# A nanobody against a helical repeat protein from Eurotiales

The target was a tetratricopeptide-like helical protein from Eurotiales fungi, possibly one domain of a longer chain. Its site lay mostly on helices and mixed many arginines with aromatic and aliphatic side chains. The binder was a 119-residue nanobody, numbered here sequentially along its chain. All structures and binding outcomes were computed, not measured.

Target sequence: MARTYAIYTMTHLRAEKPYEASVALKKCWDLQNLTEEQIVNSKYPKHSGNIVLLARVKYTQGWKQEALRLASRTISIRREVYGDKGPRVADSMFLVARILVTADDNISAAKMLRAIVDMSRGVSEMQGHLARELWFLGASERRLGNAVSVEQFKVEAVNVHNKLSG

Starting nanobody: QVQLVESGGGLVQAGGSLRLSCGASGTINSNYDLGWYRQASGKQRELVASIGGLGRTNYADSVKGRFTISRDNAKNTVYLQMNSLKPEDTAVYYCKAERILFDGLIDYWGQGTQVTVSS

The predicted pose of the binder on its target:
Amino acid sequence: MARTYAIYTMTHLRAEKPYEASVALKKCWDLQNLTEEQIVNSKYPKHSGNIVLLARVKYTQGWKQEALRLASRTISIRREVYGDKGPRVADSMFLVARILVTADDNISAAKMLRAIVDMSRGVSEMQGHLARELWFLGASERRLGNAVSVEQFKVEAVNVHNKLSG
Amino acid sequence: QVQLVESGGGLVQAGGSLRLSCGASGTINSNYDLGWYRQASGKQRELVASIGGLGRTNYADSVKGRFTISRDNAKNTVYLQMNSLKPEDTAVYYCKAERILFDGLIDYWGQGTQVTVSS
């Protein structure tokens, strides 16, 4: 029930429908007797997914600094529960990195993306996202003028994608 | 879907200039990073110049001070002004548009235009 509306929120975000995403997220919380104020201030691990969704909605509404604060909090929460590495922490870090890329903070984005890529290499459960991480890293490094690194990351991303497809 | 068409290539003597243009079939705006790449015979394709949606430019060391990238979003066009051309600049030049979305990147490539610099 509430998870269904969390899924709808993500579906609408991927379809670039921010109003529909915010409506679905509100319904998700109403079914759980949660308010936005509770989620905004939460440090509970069970709320980290809701904080991620709120950060994405805030981002699409143009509230990039608030989105960054919320996304960064999920890194802290997930590290305390899951440790410094793993798919949950990496997902939160990648959310932060994408906000930084789209805000043209490429120094901070590249630093975060290098860490995420290092976590993902050699970890089978994280290979499905590694190509995207490498593509965003390549974009950040190109904007920073690091052309040699860009070619290396682009080649690696293609190789990862081809192995998953083939 | 964006289609890119390069123009302005050709044969030029060393020391000369050329201006490459790349027209897009769709709207390009600040969500697109644009660039020029080149591939000389027997070599890997390399980045020549890029320009971001906010106007930040980057150049390969081999072309700094000689080449200038610019964009005109109203005309859906990116340009490469190439001055003081050298035989080493001989290559097929490709235009690239990279759409940066929150959930991914989409690359569009042109078919390329030949630039030949004779000594």
């Amino acid at each position: 029930m509430a998870r269904t509306y969390a899924i709808y929120t993500m579906t609408h975000l991927r379809a670039e429908k921010p109003y529909e995403a915010s409506v679905a997220l509100k319904k998700c919380w109403d079914l759980q007797n949660l308010t936005e104020e509770q989620i905004v201030n939460s440090k509970y691990p069970k709320h980290s997914g809701n904080i991620v969704l709120l950060a994405r909605v805030k981002y699409t509404q143009g509230w990039k600094q608030e989105a960054l604060r919320l996304a960064s909090r999920t890194i802290s929460i997930r590290r305390e529960v899951y440790g410094d590495k793993g798919p949950r922490v990496a997902d939160s870090m990648f959310l932060v990195a994408r906000i930084l890329v789209t805000a043209d903070d490429n120094i901070s984005a590249a630093k975060m993306l290098r860490a995420i890529v290092d976590m993902s290499r050699g970890v089978s459960e994280m290979q499905g996202h590694l190509a995207r991480e490498l593509w965003f890293l390549g974009a950040s490094e190109r904007r920073l003028g690091n052309a040699v690194s860009v070619e290396q990351f682009k080649v690696e991303a293609v190789n990862v994608h081809n192995k998953l497809s083939g | 879907q964006v289609q890119l068409v390069e123009s302005g290539g050709g044969l030029v003597q060393a020391g000369g200039s050329l201006r490459l243009s790349c027209g897009a079939s769709g709207t390009i705006n600040s969500n697109y990073d644009l660039g020029w790449y080149r591939q000389a015979s027997g070599k890997q394709r390399e980045l020549v110049a890029s320009i971001g949606g906010l106007g930040r430019t980057n150049y390969a060391d081999s072309v700094k001070g000689r080449f200038t990238i610019s964009r005109d979003n109203a005309k859906n066009t990116v340009y490469l002004q190439m001055n003081s051309l050298k035989p080493e600049d001989t290559a097929v030049y490709y235009c690239k548009a990279e759409r940066i979305l929150f959930d991914g990147l989409i690359d569009y490539w042109g078919q390329g235009t030949q630039v030949t610099v004779s000594s």

The starting design was the first lead, and each variant was made from the current lead and compared with it.

## The CDR3 tip and CDR2

The first variant combined S50A and F102R. The binder's Ser50, in CDR2, only grazed target Arg142. Its Phe102, in CDR3, lay against target Arg56, Tyr59, Leu95, Arg98 and Ile99, with a backbone hydrogen bond to Arg98. The variant was predicted to grip far more loosely than the current lead, and no reliable pose emerged. A positive charge in an arginine-lined pocket was a plausible cause, although the two replacements could not be separated.

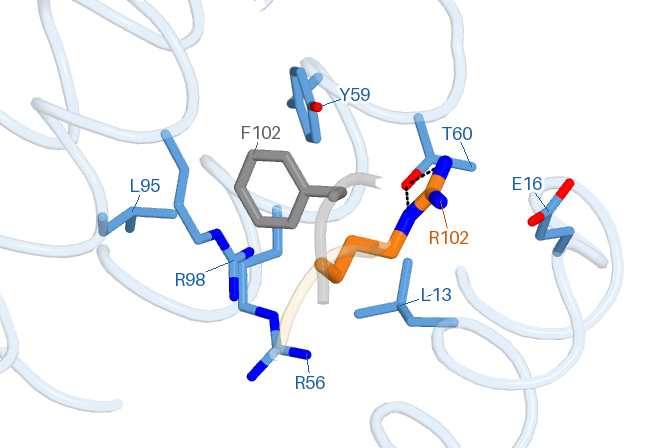
F102R near target Arg56, Tyr59, Leu95 and Arg98, with the old side chain gray, the new one orange and target residues blue. These views use one predicted model apiece and draw its polar contacts as dashes; some don't hold up in repeat predictions, and the text doesn't count them.

F102D put a negative charge in place of the same pocket-filling ring. Predicted binding was severely impaired, and the complex could not be modelled with confidence. Aspartate might have paired with the target's arginines, but it probably could not replace the ring's packing against Tyr59, Leu95 and Ile99.

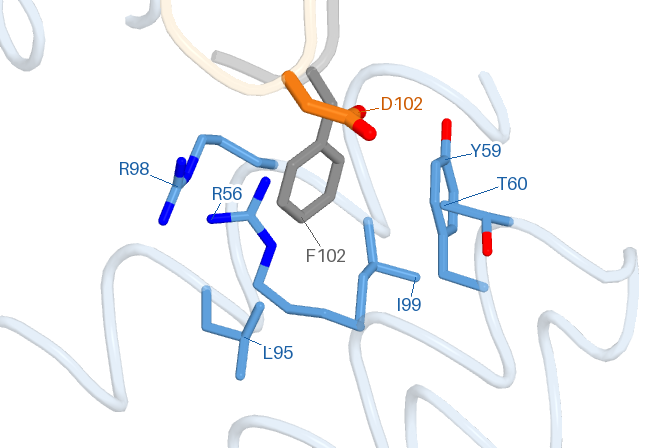
F102D laid onto the earlier design's pose, among target Arg56, Tyr59, Leu95, Arg98 and Ile99.

N58D changed a CDR2 asparagine that hydrogen-bonded to the backbone of target Arg142 and Arg143 and rested on Gly145. The predicted interface was far worse than the current lead's, with no dependable pose. Asparagine can donate a hydrogen bond to a backbone carbonyl and aspartate cannot, which may have mattered more than the positive charges nearby.

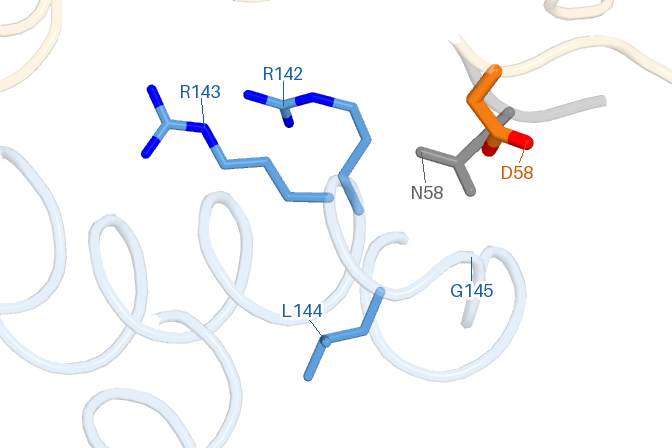
N58D beside target Arg142, Arg143, Leu144 and Gly145.

## The flanks of CDR3 and the charged contacts

L101M and I106T were made together in CDR3. Leu101 brushed target Glu16 and Phe136, while Ile106 had no consistent contact. Predicted binding was enhanced, and this variant became the current lead. Met101 kept the same light contacts, Thr106 stayed clear of the target, and the binder's Asn58 lost its packing on Gly145. The contacts did not explain the gain, and neither replacement could be credited alone.

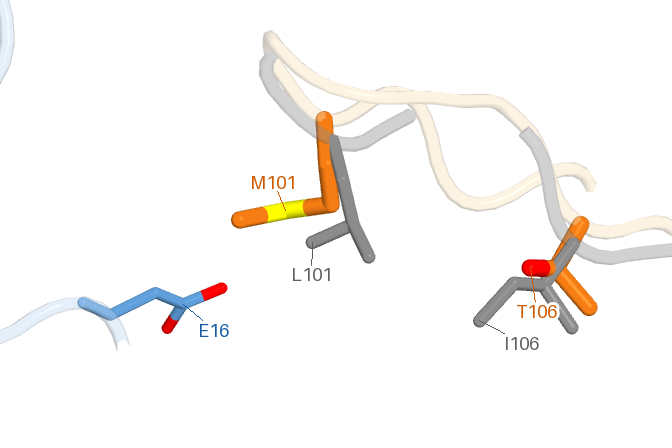
L101M and I106T, shown with target Glu16.

The next variant paired N58G with R99Y. In the current lead, Asn58 bonded to the backbone of target Arg143, and Arg99 of CDR3 formed a salt bridge with target Glu16. In silico, the pair sharply lowered affinity and left the pose uncertain. Glycine has no side chain to donate a hydrogen bond and tyrosine has no charge, so either loss could have been responsible.

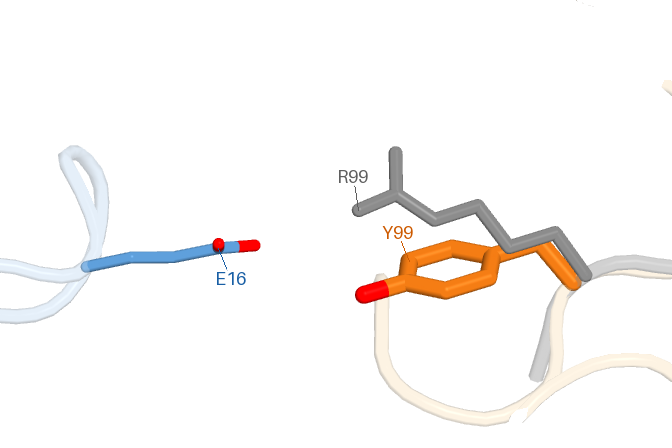
R99Y laid onto the earlier design's pose, near target Glu16.

D103R reversed the charge of a CDR3 aspartate that formed salt bridges with target Arg56 and Arg98. The modelled grip was much looser than the current lead's, and the binder found no convincing position. The replacement presumably turned attraction into repulsion on this arginine-rich surface.

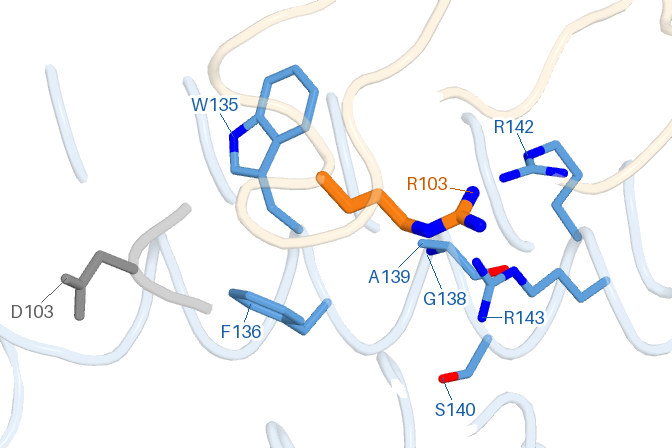
D103R laid onto the earlier design's pose, with target Trp135, Phe136, Arg142 and Arg143.

S50G and L54A shortened two CDR2 side chains. Ser50 had only marginal contact with target Arg142, and Leu54 leaned on target Asp104. Predicted binding was preserved, and the current lead was kept. Gly50 made no lasting contact and Ala54 just reached Asp104. Elsewhere, the binder's Leu105 gained packing on target Ala139, while its Lys96 came near the like-charged Arg142. The shortened side chains seemed to contribute little, unless these changes offset one another.

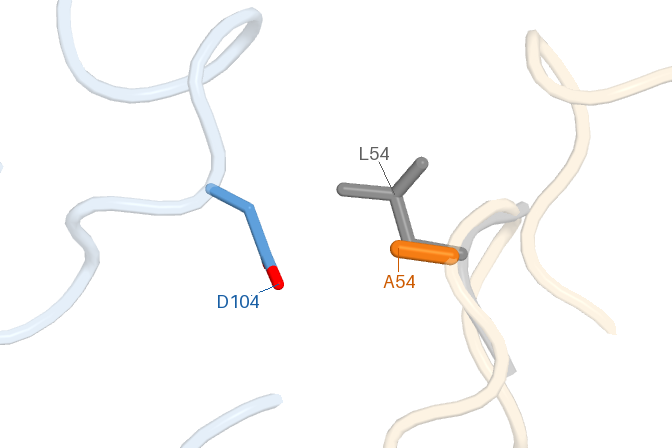
L54A next to target Asp104.

D33S replaced a CDR1 aspartate that lay against target Arg142 and formed salt bridges with both Arg142 and Arg143. The computed interface was much poorer than the current lead's, and no trustworthy pose was found. A neutral hydroxyl was probably no substitute for a carboxylate serving two adjacent arginines.

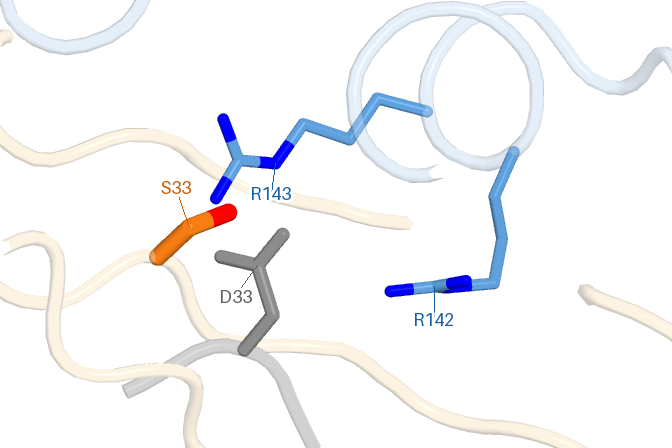
D33S facing target Arg142 and Arg143.

## CDR3 along the aromatic surfaces

L105F enlarged the CDR3 leucine that sat on target Trp135 and Phe136. Predicted binding was greatly diminished. Phe105 still lay on both rings, and the binder's Asp103 even gained a salt bridge with target Arg132. The contacts therefore gave no clear reason, though a larger, rigid ring may have fitted the space poorly.

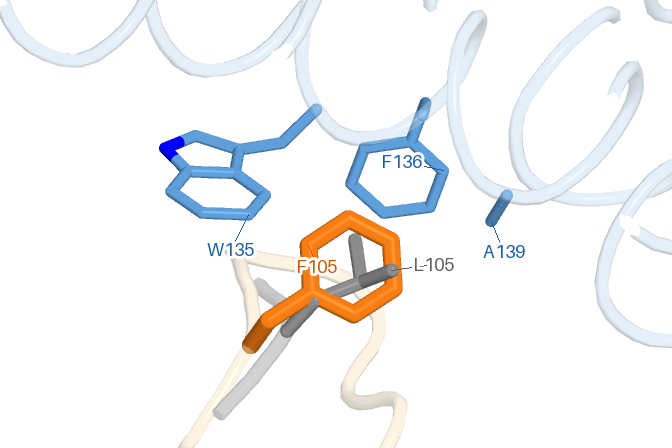
L105F against target Trp135, Phe136 and Ala139.

F102Y added a hydroxyl to the ring held among target Arg56, Tyr59, Leu95, Arg98 and Ile99. Computed affinity fell steeply, and the pose was no longer reliable. The pocket may have lacked room or a bonding partner for the hydroxyl. Together with the aspartate result, this suggested a need for a nonpolar group of closely matched size.

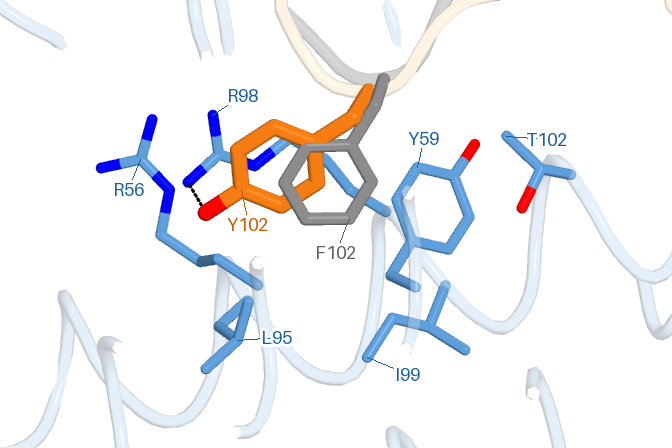
F102Y among target Arg56, Tyr59, Leu95, Arg98, Ile99 and Thr102.

D107Y exchanged a CDR3 aspartate that formed a salt bridge with target Lys154. The variant was expected to hold the target more loosely than the current lead. Tyr107 lost the bridge and made only glancing contact with target Trp135, apparently too little to make up for it.

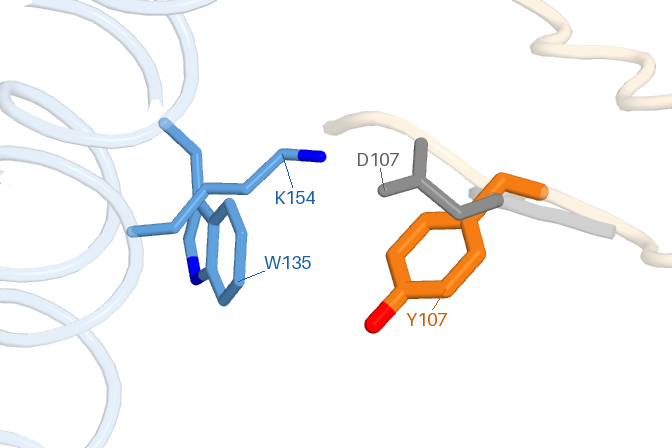
D107Y with target Trp135 and Lys154.

N58E and F102S together replaced the asparagine bonded to the target's Arg143 backbone and the ring in the Tyr59 pocket. Binding was predicted to be badly impaired, with no credible pose. Glutamate lacks asparagine's hydrogen-bond donor and serine would leave the pocket largely empty. Both fitted the earlier results at these positions, but their shares were unknown.

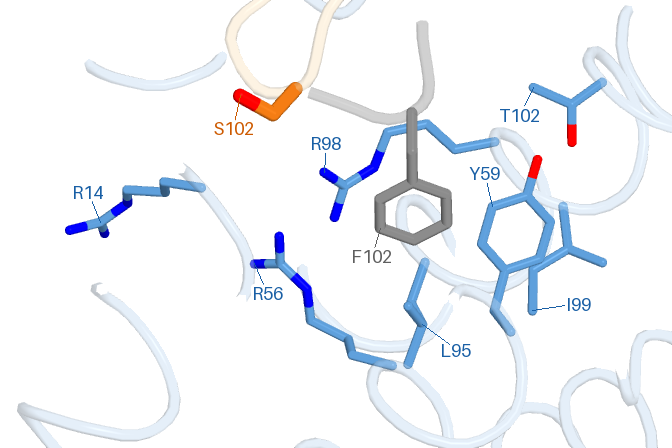
F102S laid onto the earlier design's pose, among target Arg56, Tyr59, Leu95, Arg98 and Ile99.

I100V and M101L altered neighbouring CDR3 residues. Ile100 lightly touched target Val101, Thr102, Arg142 and Arg143, and Met101 skimmed Glu16 and Phe136. The modelled interface was far worse than the current lead's, and its geometry was uncertain. Such faint contacts did not account for so large a loss. Leucine at 101 had been compatible with the starting pose, which cast some suspicion on Val100 without isolating it.

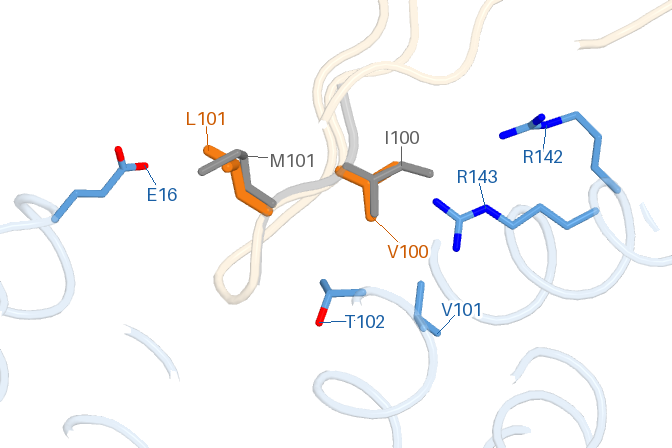
I100V and M101L near target Glu16, Val101, Thr102, Arg142 and Arg143.

## Around target Trp135 and Phe136

M101Q was combined with L105F. Met101 had made light contact with target Glu16 and Phe136, and Leu105 had covered Trp135 and Phe136. Predicted binding was diminished. Gln101 formed a hydrogen bond with Glu16, Phe105 stayed on both rings, and the binder's Asn58 regained its packing on target Gly145. The loss was smaller than with L105F alone, so glutamine may have compensated in part, perhaps through its new bond.

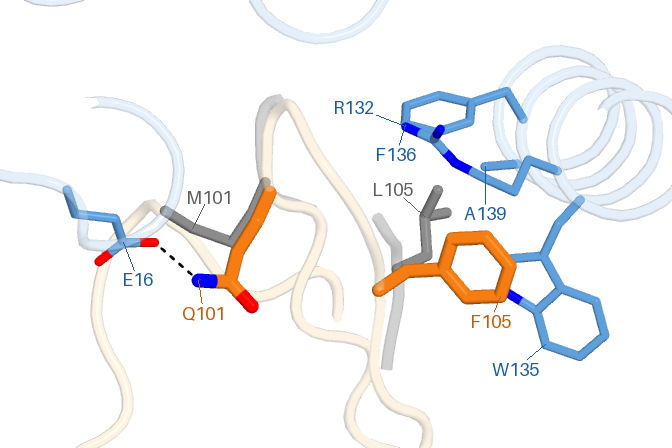
L105F and M101Q with target Glu16, Arg132, Trp135, Phe136 and Ala139.

M101L and L105S changed the same two residues, the methionine at the edge of target Phe136 and the leucine on Trp135 and Phe136. In silico, affinity dropped heavily and no firm pose remained. A small, polar serine would leave the aromatic patch uncovered, a likely cause, although the return to leucine at 101 could also have contributed.

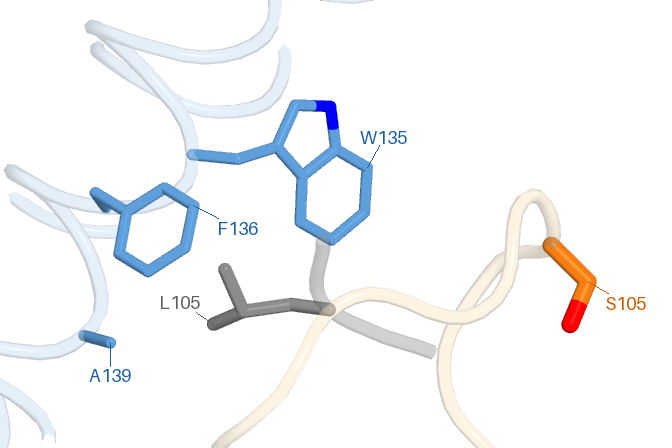
L105S laid onto the earlier design's pose, beside target Trp135, Phe136 and Ala139.

D33A and L105F replaced the aspartate bridging target Arg142 and Arg143 and the leucine on Trp135 and Phe136. The predicted grip was far looser than the current lead's, and the pose shifted. Ala33 scarcely reached Arg143, while Phe105 extended its contact to Ala139. The binder's Tyr37, Gly53 and Leu54 picked up contacts with target Arg142, Asp104 and Ala103, respectively. However, the binder's Arg56 lost its salt bridge to Asp104, and Phe102 slipped off target Ile99. Losing the charge at 33 may have let the binder move, but L105F had been costly even alone.

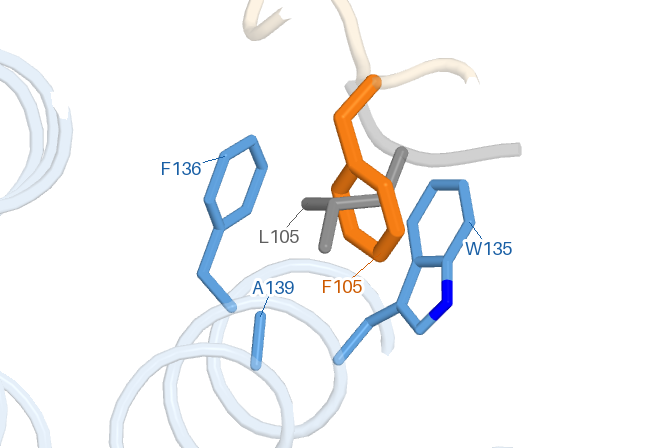
L105F shown with target Trp135, Phe136 and Ala139.

L105I swapped the leucine on target Trp135 and Phe136 for its isomer. Predicted binding was improved, and the variant became the current lead. Ile105 lay on the same two rings, so the contacts did not reveal the cause. Branching closer to the backbone may have steadied the loop or fitted the patch more closely without adding bulk.

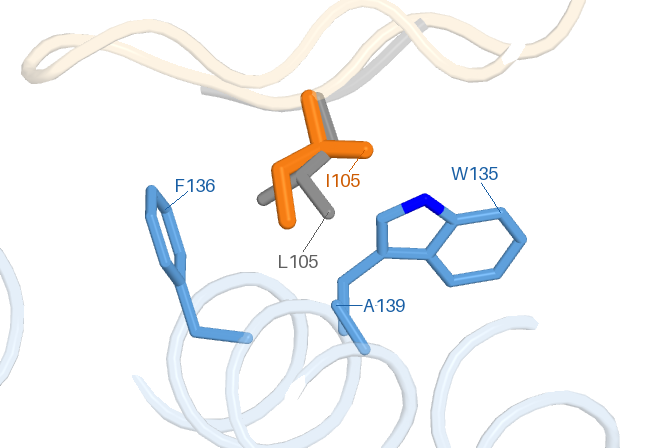
L105I against target Trp135, Phe136 and Ala139.

## What the target wants from a binder

The best design carried L101M, L105I and I106T. It was predicted to bind far better than the starting nanobody, although its modelled interface was only moderately certain.

Final nanobody: QVQLVESGGGLVQAGGSLRLSCGASGTINSNYDLGWYRQASGKQRELVASIGGLGRTNYADSVKGRFTISRDNAKNTVYLQMNSLKPEDTAVYYCKAERIMFDGITDYWGQGTQVTVSS

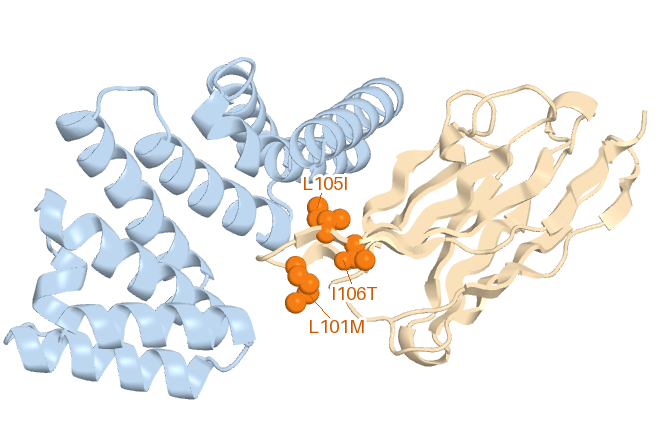
The final complex, with the target pale blue, the binder pale orange and the side chains that differ from the start as orange spheres.

The predictions favored two hydrophobic contacts from CDR3. Position 102 called for phenylalanine in the pocket of target Arg56, Tyr59, Leu95, Arg98 and Ile99. Position 105 suited a medium-sized aliphatic side chain on target Trp135 and Phe136, with isoleucine ahead of leucine.

Around these, the models favored acids opposite the target's positive charges: Asp33 at Arg142 and Arg143, Asp103 at Arg56 and its neighbouring arginines, and Asp107 at Lys154. The binder's Glu98 also bridged to Arg142 and Lys154, and its Arg56 to Asp104, but neither was varied. Position 58 did best as asparagine, bonded to the target backbone. Met101 and Thr106 were favored as a pair, while positions 50 and 54 tolerated smaller residues.

The predictions argued against charge or added polarity at 102, phenylalanine at 105, and removing or reversing the acids at 33, 103 and 107. They also argued against an acid at 58, despite the arginines beside it. Serine at 105, tyrosine at 99 and valine at 100 appeared only in unfavorable combinations, so the case against them was less certain.